Sequence variants of a minibinder against an Mrr-like domain protein

The target is the restriction system protein Mrr-like N-terminal domain-containing protein.

Target sequence: MRTLEYDLIMPALKILADSEHPETGMTTAELAKKLREQIKPTAEDREPLQGRKDDRLSQVIRNLVSHRTLERRGLATYYKNPLTGRGHYRLTAMGNRTLSEARNDR

Starting binder sequence: GEAERRAFDDEMREFDGDVANHEADLREAVARGQPELYPEKKERIETFFDLWRDILFEAGFSPELMAEYRRARRRAARRYERLARKLLREAGQ

A model of the two together, with the target as the first chain:
């Protein structure tokens, strides 16, 4: 059993909501780093990719970010900081509601 | 140095693998009869290029190696565009 991109949605929302500056969001590189730190990999997730040092989990995390899955689902907005050129994600109202509903559902 | 070069080459191997995945994703969309997804697929690989730049920069690679990345990104972007033109032309029949 491996971690799917879908499985990262709720953890990503939590990371964005718990960030130090949720109103401005978080850089895409920081989001990816925090996801890698917080997700417990399965054995299949640790499989090395052929000819690469990365594993399947790292690839799935990068895919979440680069596919803009959170934005496509209306849960976060992707934007580039015009001063630095760095990509960011910031929660939308729907993203906040989705997280709140999940936390209340126990 | 030598360790920095090796680390950079490893990262670029990962970059190349992910570029190939983006190309395969575009091929699949067109093969399923969804060429209209191309603008979305292009946005995805551009977001991926920006993510990789930031990862490499935060890792502290030298300006010379970052210039190598920028050249590799331009080549990958041109290759992706050529692939897209070919696939969309074939799908327009």
């Amino acid at each position: 059993m491996r971690t799917l991109e879908y499985d990262l949605i709720m953890p990503a929302l939590k990371i964005l909501a718990d960030s130090e500056h949720p109103e401005t969001g978080m850089t895409t590189a920081e989001l990816a780093k925090k996801l890698r730190e917080q997700i417990k990999p399965t054995a299949e997730d640790r499989e090395p990719l052929q000819g690469r040092k990365d594993d399947r989990l790292s690839q799935v995390i990068r895919n979440l970010v680069s596919h803009r899955t959170l934005e496509r689902r209306g849960l976060a907005t992707y934007y580039k900081n015009p001063l630095t050129g760095r990509g960011h994600y910031r929660l939308t109202a729907m993203g906040n509601r989705t997280l709140s509903e999940a936390r209340n559902d126990r | 140095g030598e360790a920095e070069r090796r680390a950079f080459d490893d990262e670029m191997r990962e970059f190349d693998g992910d570029v190939a995945n983006h190309e395969a994703d575009l091929r699949e969309a067109v093969a399923r009869g969804q060429p209209e997804l191309y603008p979305e697929k292009k946005e995805r690989i551009e977001t991926f290029f920006d993510l990789w730049r930031d990862i490499l920069f935060e890792a502290g690679f030298s300006p010379e190696l970052m210039a190598e990345y920028r050249r590799a990104r331009r080549r990958a972007a041109r290759r992706y565009e050529r692939l897209a033109r070919k696939l969309l032309r074939e799908a327009g029949q």

All structures and effects on binding described here are computed predictions, not laboratory measurements.

Is p.Trp52Ile good or bad for predicted binding? Good. In the binder's second helix, Trp52 rests against target Arg62, which the smaller isoleucine only grazes. Binder Ile55 now meets target Ala29, while binder Glu40 stops packing against target Arg72. Removing the bulky ring may let the helix settle more favorably. This variant becomes the template, the design on which further mutations are made.

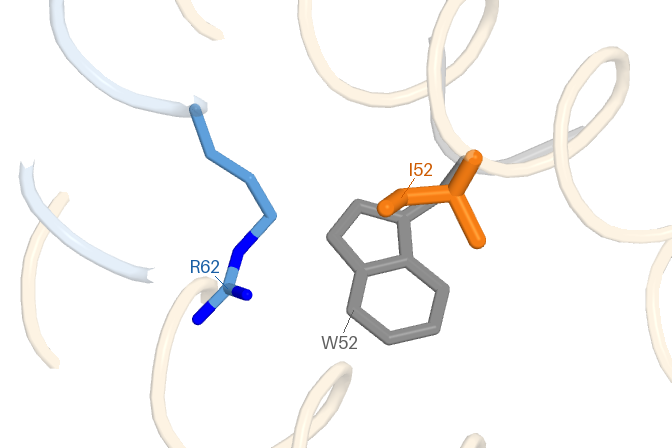
The p.Trp52Ile site beside target Arg62, with the old side chain in gray, the new one in orange and the target in blue. The close-ups each come from a single predicted structure, whose polar contacts are dashed; the text follows the consensus of the predictions, so the two can differ.

How should p.Phe48Tyr + p.Glu58Asp rank against the template in predicted binding? Far above it. Both sites are in the second helix. Binder Phe48 hardly reaches target Ser66, whereas tyrosine packs against it, and binder Asp58 keeps the salt bridge to target Arg86 with a shorter side chain. Either closer packing or a less flexible charge pair could help, but this step cannot separate them. Both mutations enter the template.

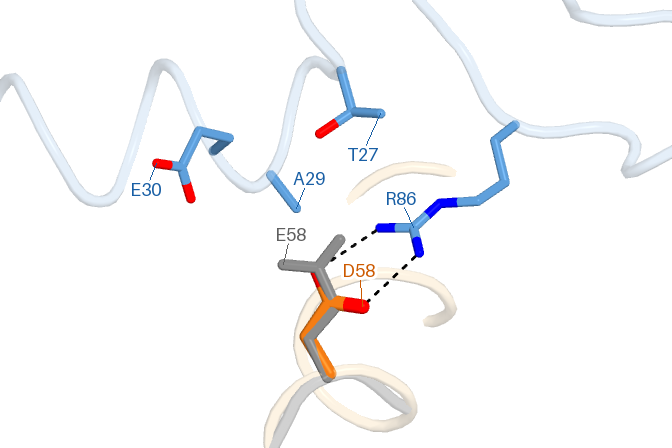
The p.Glu58Asp site with target Thr27, Ala29, Glu30 and Arg86.

Is modelled binding preserved, improved or reduced following p.Glu43Gln + p.Arg44Lys? Reduced. Earlier in the second helix, binder Gln43 still lies against target Arg68 but lacks the charge for glutamate's salt bridge. Binder Lys44 keeps the contact with target His67 and no longer puts a positive charge close to target Arg72. The lost bridge may outweigh that relief, though neither mutation is tested alone. The template stays.

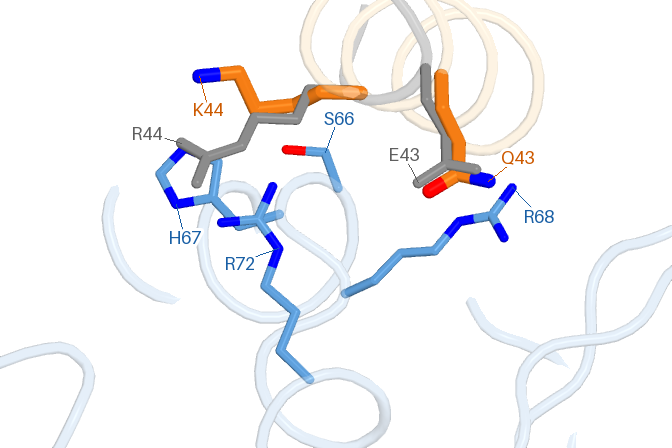
The p.Glu43Gln + p.Arg44Lys sites with target Ser66, His67, Arg68 and Arg72.

Does p.Leu51Gly improve predicted binding, or is it a liability? It is a severe liability. From the middle of the second helix, binder Leu51 nestles against target Thr28, Arg62 and Val65. With glycine, the binder cannot be placed reliably on the target. Glycine has no side chain to fill that space and tends to destabilize helices, and either effect could contribute. Leucine is kept.

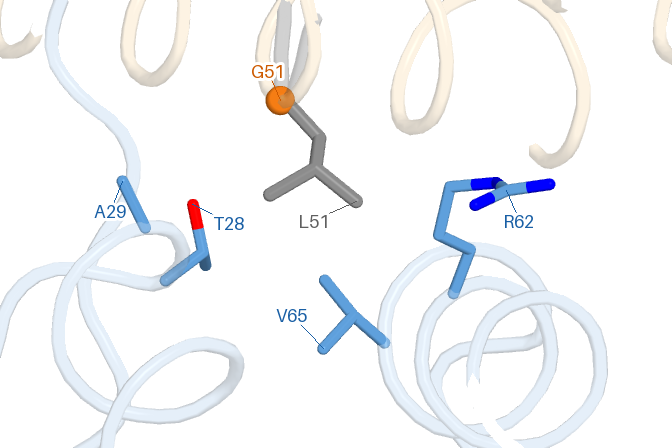
The p.Leu51Gly variant laid onto the template's pose, with target Thr28, Ala29, Arg62 and Val65.

Is p.Thr47Asn good or bad for computed binding? Very bad. One turn before Leu51, binder Thr47 touches target Ser66 and Tyr78 and hydrogen bonds to target Arg68. Asparagine keeps a bond to Arg68 and adds one to the Ser66 backbone, but leaves Tyr78, and binder Glu43 loses its packing against Arg68. An extra hydrogen bond apparently cannot replace threonine's fit, so the mutation is dropped.

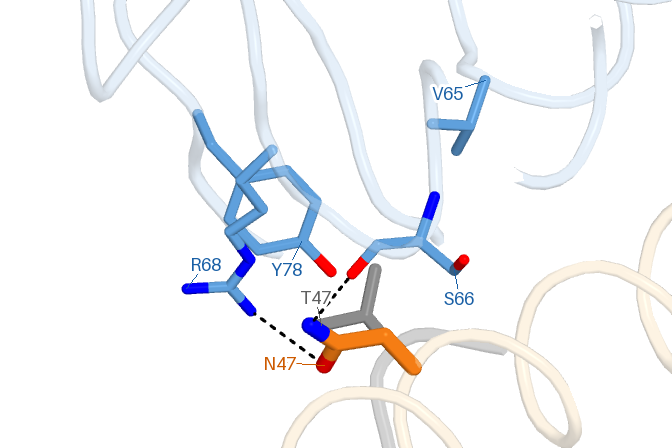
The p.Thr47Asn site with target Val65, Ser66, Arg68 and Tyr78.

Where does p.Glu14Arg + p.Leu51Asp rank against the template in predicted binding? Far below it. In the template's first helix, Glu14 forms a salt bridge with target Arg52 and backbone hydrogen bonds along the target loop from Arg52 to Asp54. The variant has no dependable placement, so its contacts are unknown. Aspartate in leucine's largely nonpolar seat is a plausible cause, though arginine facing target Arg52 and Lys53 may also matter. Neither is kept.

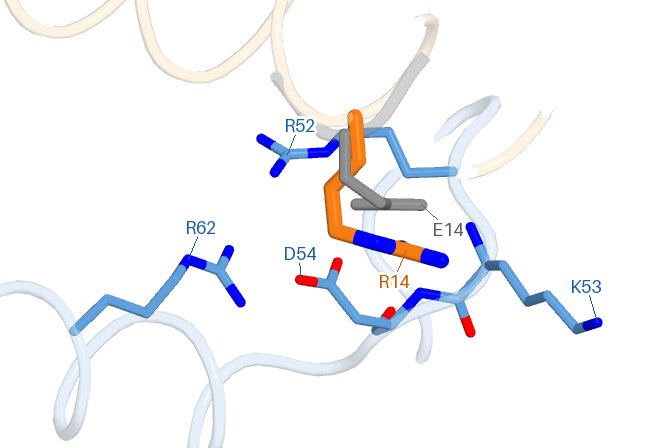
The p.Glu14Arg site, laid onto the template's pose, with target Arg52, Lys53, Asp54 and Arg62.

Is expected binding preserved, improved or reduced after p.Glu14Tyr + p.Tyr48Gln? Roughly preserved. Binder Tyr14 still lies along target Arg52, Lys53 and Asp54, giving up glutamate's salt bridge and hydrogen bonds but also its like-charge encounter with Asp54. Binder Gln48 stays against target Ser66 and adds a hydrogen bond to it. Elsewhere, binder Thr47 gains packing with target Val65, and binder Asp10 loses packing with target Lys53. Gains and losses may cancel, and the template is unchanged.

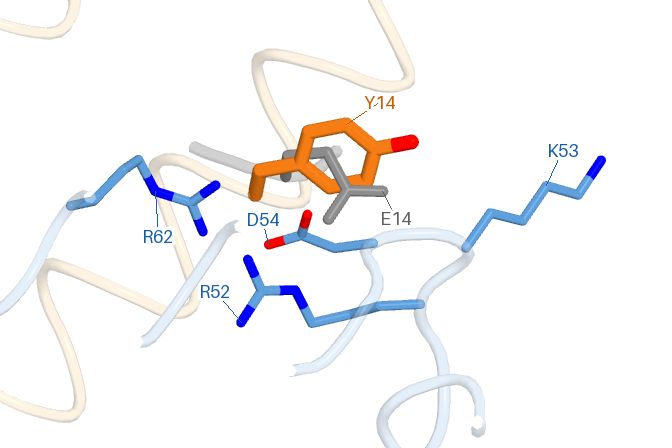
The p.Glu14Tyr site with target Arg52, Lys53, Asp54 and Arg62.

Does p.Glu43Asp improve modelled binding, or is it a liability? It is a liability. Binder Glu43 both packs against target Arg68 and pairs with its charge, while aspartate scarcely reaches it. Since the charge is the same, the likely problem is a side chain one carbon too short. Glutamate stays in the template.

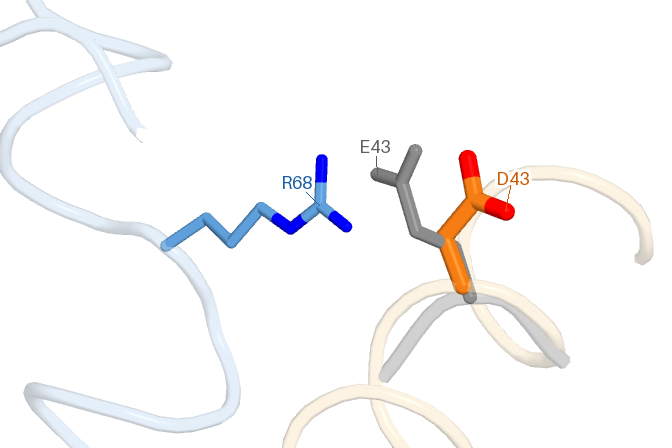
The p.Glu43Asp site with target Arg68.

Is p.Leu51Ile + p.Arg53His good or bad for predicted binding? Very bad. In the template, Leu51 sits among target Thr28, Arg62 and Val65, and nearby binder Arg53 hydrogen bonds to the backbone of target Gly85. The variant's position is too uncertain to assign contacts. Isoleucine branches closer to the backbone than leucine and histidine is shorter than arginine, so either could spoil the fit. Both are dropped.

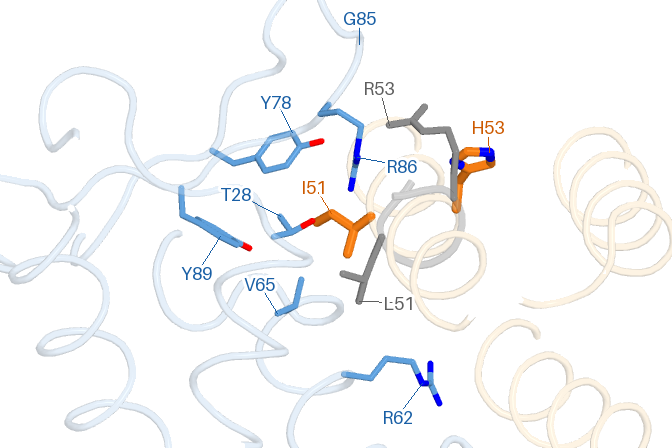
The p.Leu51Ile + p.Arg53His sites with target residues including Thr28, Arg62, Val65 and Gly85.

How should p.Tyr48Leu rank against the template in computed binding? About level with it. Binder Leu48 rests against target Ser66 as tyrosine does, although binder Glu43 loses its packing against target Arg68. This suggests that position 48 needs neither an aromatic ring nor a hydroxyl group. Without a clear gain, the template keeps tyrosine.

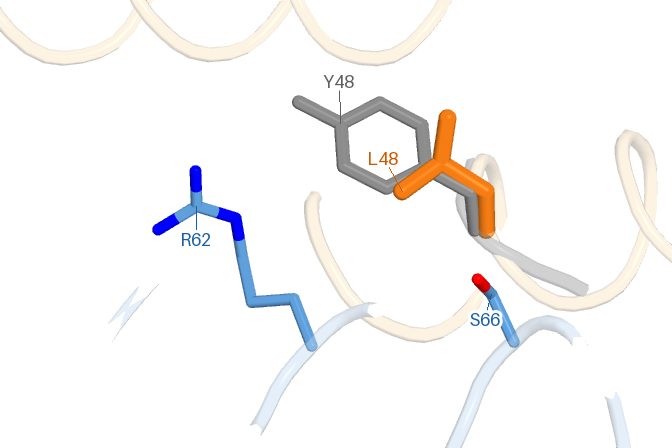
The p.Tyr48Leu site with target Arg62 and Ser66.

Is predicted binding preserved, improved or reduced following p.Asn21Tyr? Reduced. On the first helix, binder Asn21 only brushes target Arg52 and Gln59, and the larger tyrosine reaches target Asn63. The contacts do not explain the decline. Asparagine is retained.

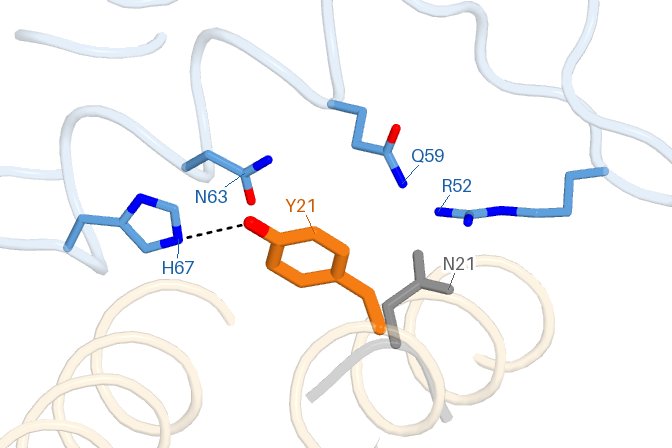
The p.Asn21Tyr site with target Arg52, Gln59, Asn63 and His67.

Does p.Glu14Asp + p.Thr47His improve expected binding, or is it a liability? It is a large liability. Binder Asp14 keeps the salt bridge to target Arg52 but loses packing with target Lys53 and the hydrogen bond to the backbone of target Asp54, whose charge is now also near binder Asp18. Binder His47 touches target Arg68 and Tyr78, but lacks threonine's contact with target Ser66 and its hydrogen bond to Arg68. The asparagine result makes position 47 a suspect, without clearing Asp14. Neither mutation is carried forward.

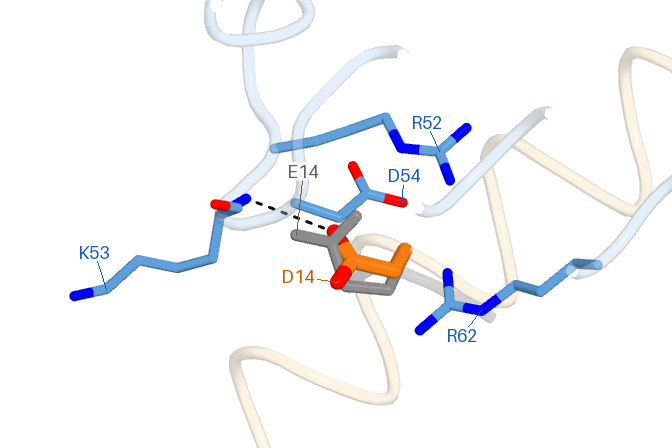
The p.Glu14Asp site with target Arg52, Lys53, Asp54 and Arg62.

Is p.Asp10Glu + p.Leu51Thr good or bad for modelled binding? Very bad. In the template's first helix, Asp10 lies against target Lys53 and forms a salt bridge with it. No trustworthy arrangement emerges for the variant. Glutamate preserves the charge at position 10, while threonine is shorter and more polar than leucine, so poorer packing around target Val65 seems the likelier cause, though it is not isolated. The template stands.

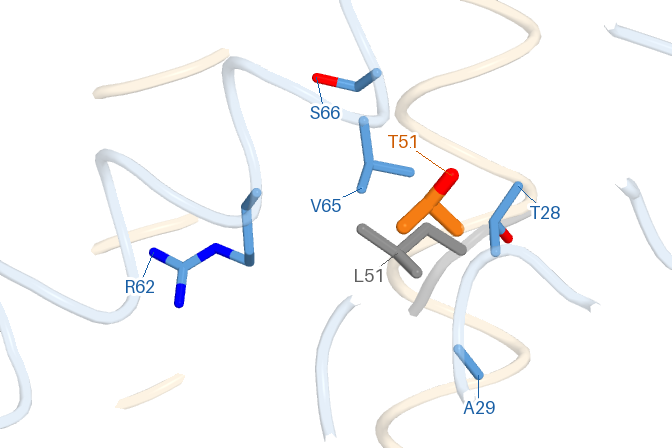
The p.Leu51Thr site with target Thr28, Ala29, Arg62, Val65 and Ser66.

Where does p.Glu43Gln + p.Arg44His rank against the template in predicted binding? Above it. Binder Gln43 again touches target Arg68 without a salt bridge. Binder His44 keeps the packing against target His67, adds a hydrogen bond to its backbone, reaches target Ser66 and avoids arginine's like-charge approach to target Arg72. This variant differs from p.Glu43Gln + p.Arg44Lys only at position 44, so histidine is favored over lysine, probably for those added contacts. Whether Gln43 itself helps is unknown. Both mutations join the template.

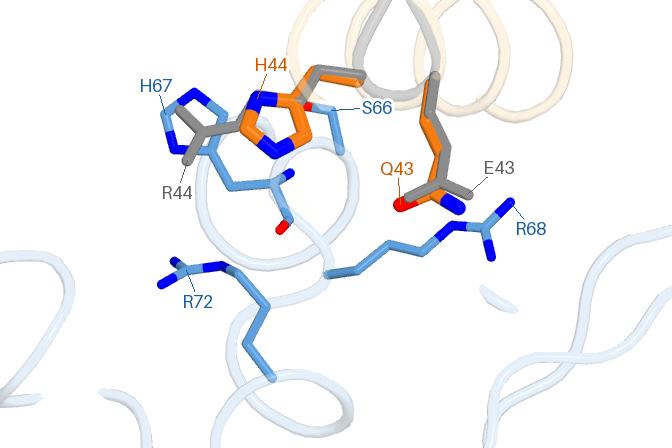
The p.Glu43Gln + p.Arg44His sites with target Ser66, His67, Arg68 and Arg72.

Is computed binding preserved, improved or reduced after p.His44Asn + p.Ile55Val? Roughly preserved. Binder Asn44 still meets target Ser66 and His67 but drops the backbone hydrogen bond. Farther along the binder's helix, Val55 maintains the contact with target Ala29, and Tyr48 regains packing with Ser66 that the current template lacks. The hydrogen bond may therefore be dispensable, or its loss may be offset. The template keeps His44 and Ile55.

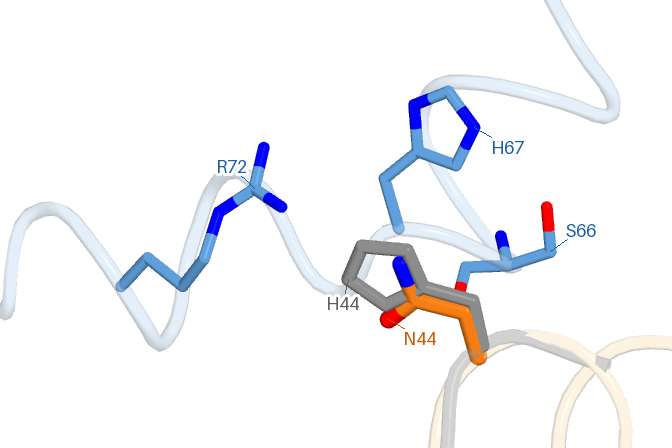
The p.His44Asn site with target Ser66, His67 and Arg72.

Does p.Glu14Asp + p.Leu51Val improve predicted binding, or is it a liability? It is a serious liability. Binder Asp14 reproduces glutamate's loop contacts, but binder Val51 reaches only target Val65, leaving Thr28 and Arg62. Elsewhere, binder Asp18 nears the like charge of target Asp54, binder Glu40 and Gln43 pick up contacts with target Arg72, and binder His44 loses its packing with target Ser66. Valine's short reach is the more evident explanation, although Asp14 could contribute. Neither is kept.

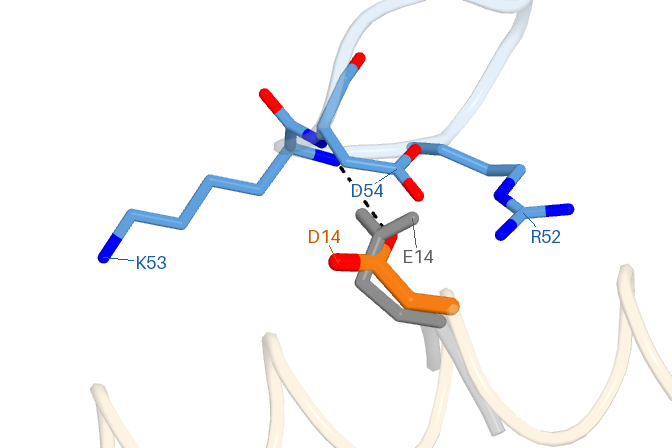
The p.Glu14Asp site with target Arg52, Lys53 and Asp54.

The best design of the series carries p.Glu43Gln + p.Arg44His + p.Phe48Tyr + p.Trp52Ile + p.Glu58Asp. Its interface is modelled with confidence, and its predicted binding ranks far above that of the starting binder.

Final binder sequence: GEAERRAFDDEMREFDGDVANHEADLREAVARGQPELYPEKKQHIETYFDLIRDILFDAGFSPELMAEYRRARRRAARRYERLARKLLREAGQ

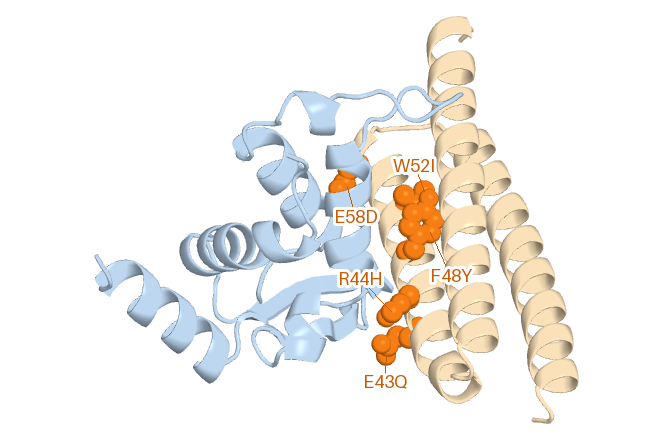
The whole final complex, with the target in pale blue, the binder in pale orange and side chains that differ from the start as orange spheres.

Against this target, the predictions favor a binder whose second helix presents Leu51 to target Thr28, Arg62 and Val65, and Thr47 to target Ser66, Arg68 and Tyr78. Position 51 appears to need leucine's nonpolar length and shape, and position 47 a compact side chain that both packs and hydrogen bonds. Every variant altering either fares far worse, although only glycine at 51 and asparagine at 47 are tested alone.

Around this center, the favored design sets acidic side chains against the target's basic ones: binder Glu14 with Arg52, Asp18 with Arg52 and Arg62, Asp50 with Lys80, and binder Asp54 and Asp58 with Arg86. Not every pair seems essential, since Tyr14 is tolerated alongside Gln48. On the binder, the predictions also favor isoleucine over tryptophan at 52, histidine over lysine at 44, and a side chain at 43 long enough to reach target Arg68. Position 48 accepts leucine as well as tyrosine, and Asn44 with Val55 is tolerated as a pair. The changes they argue against are replacing binder Leu51 or Thr47, shortening position 43 to aspartate and putting tyrosine at 21.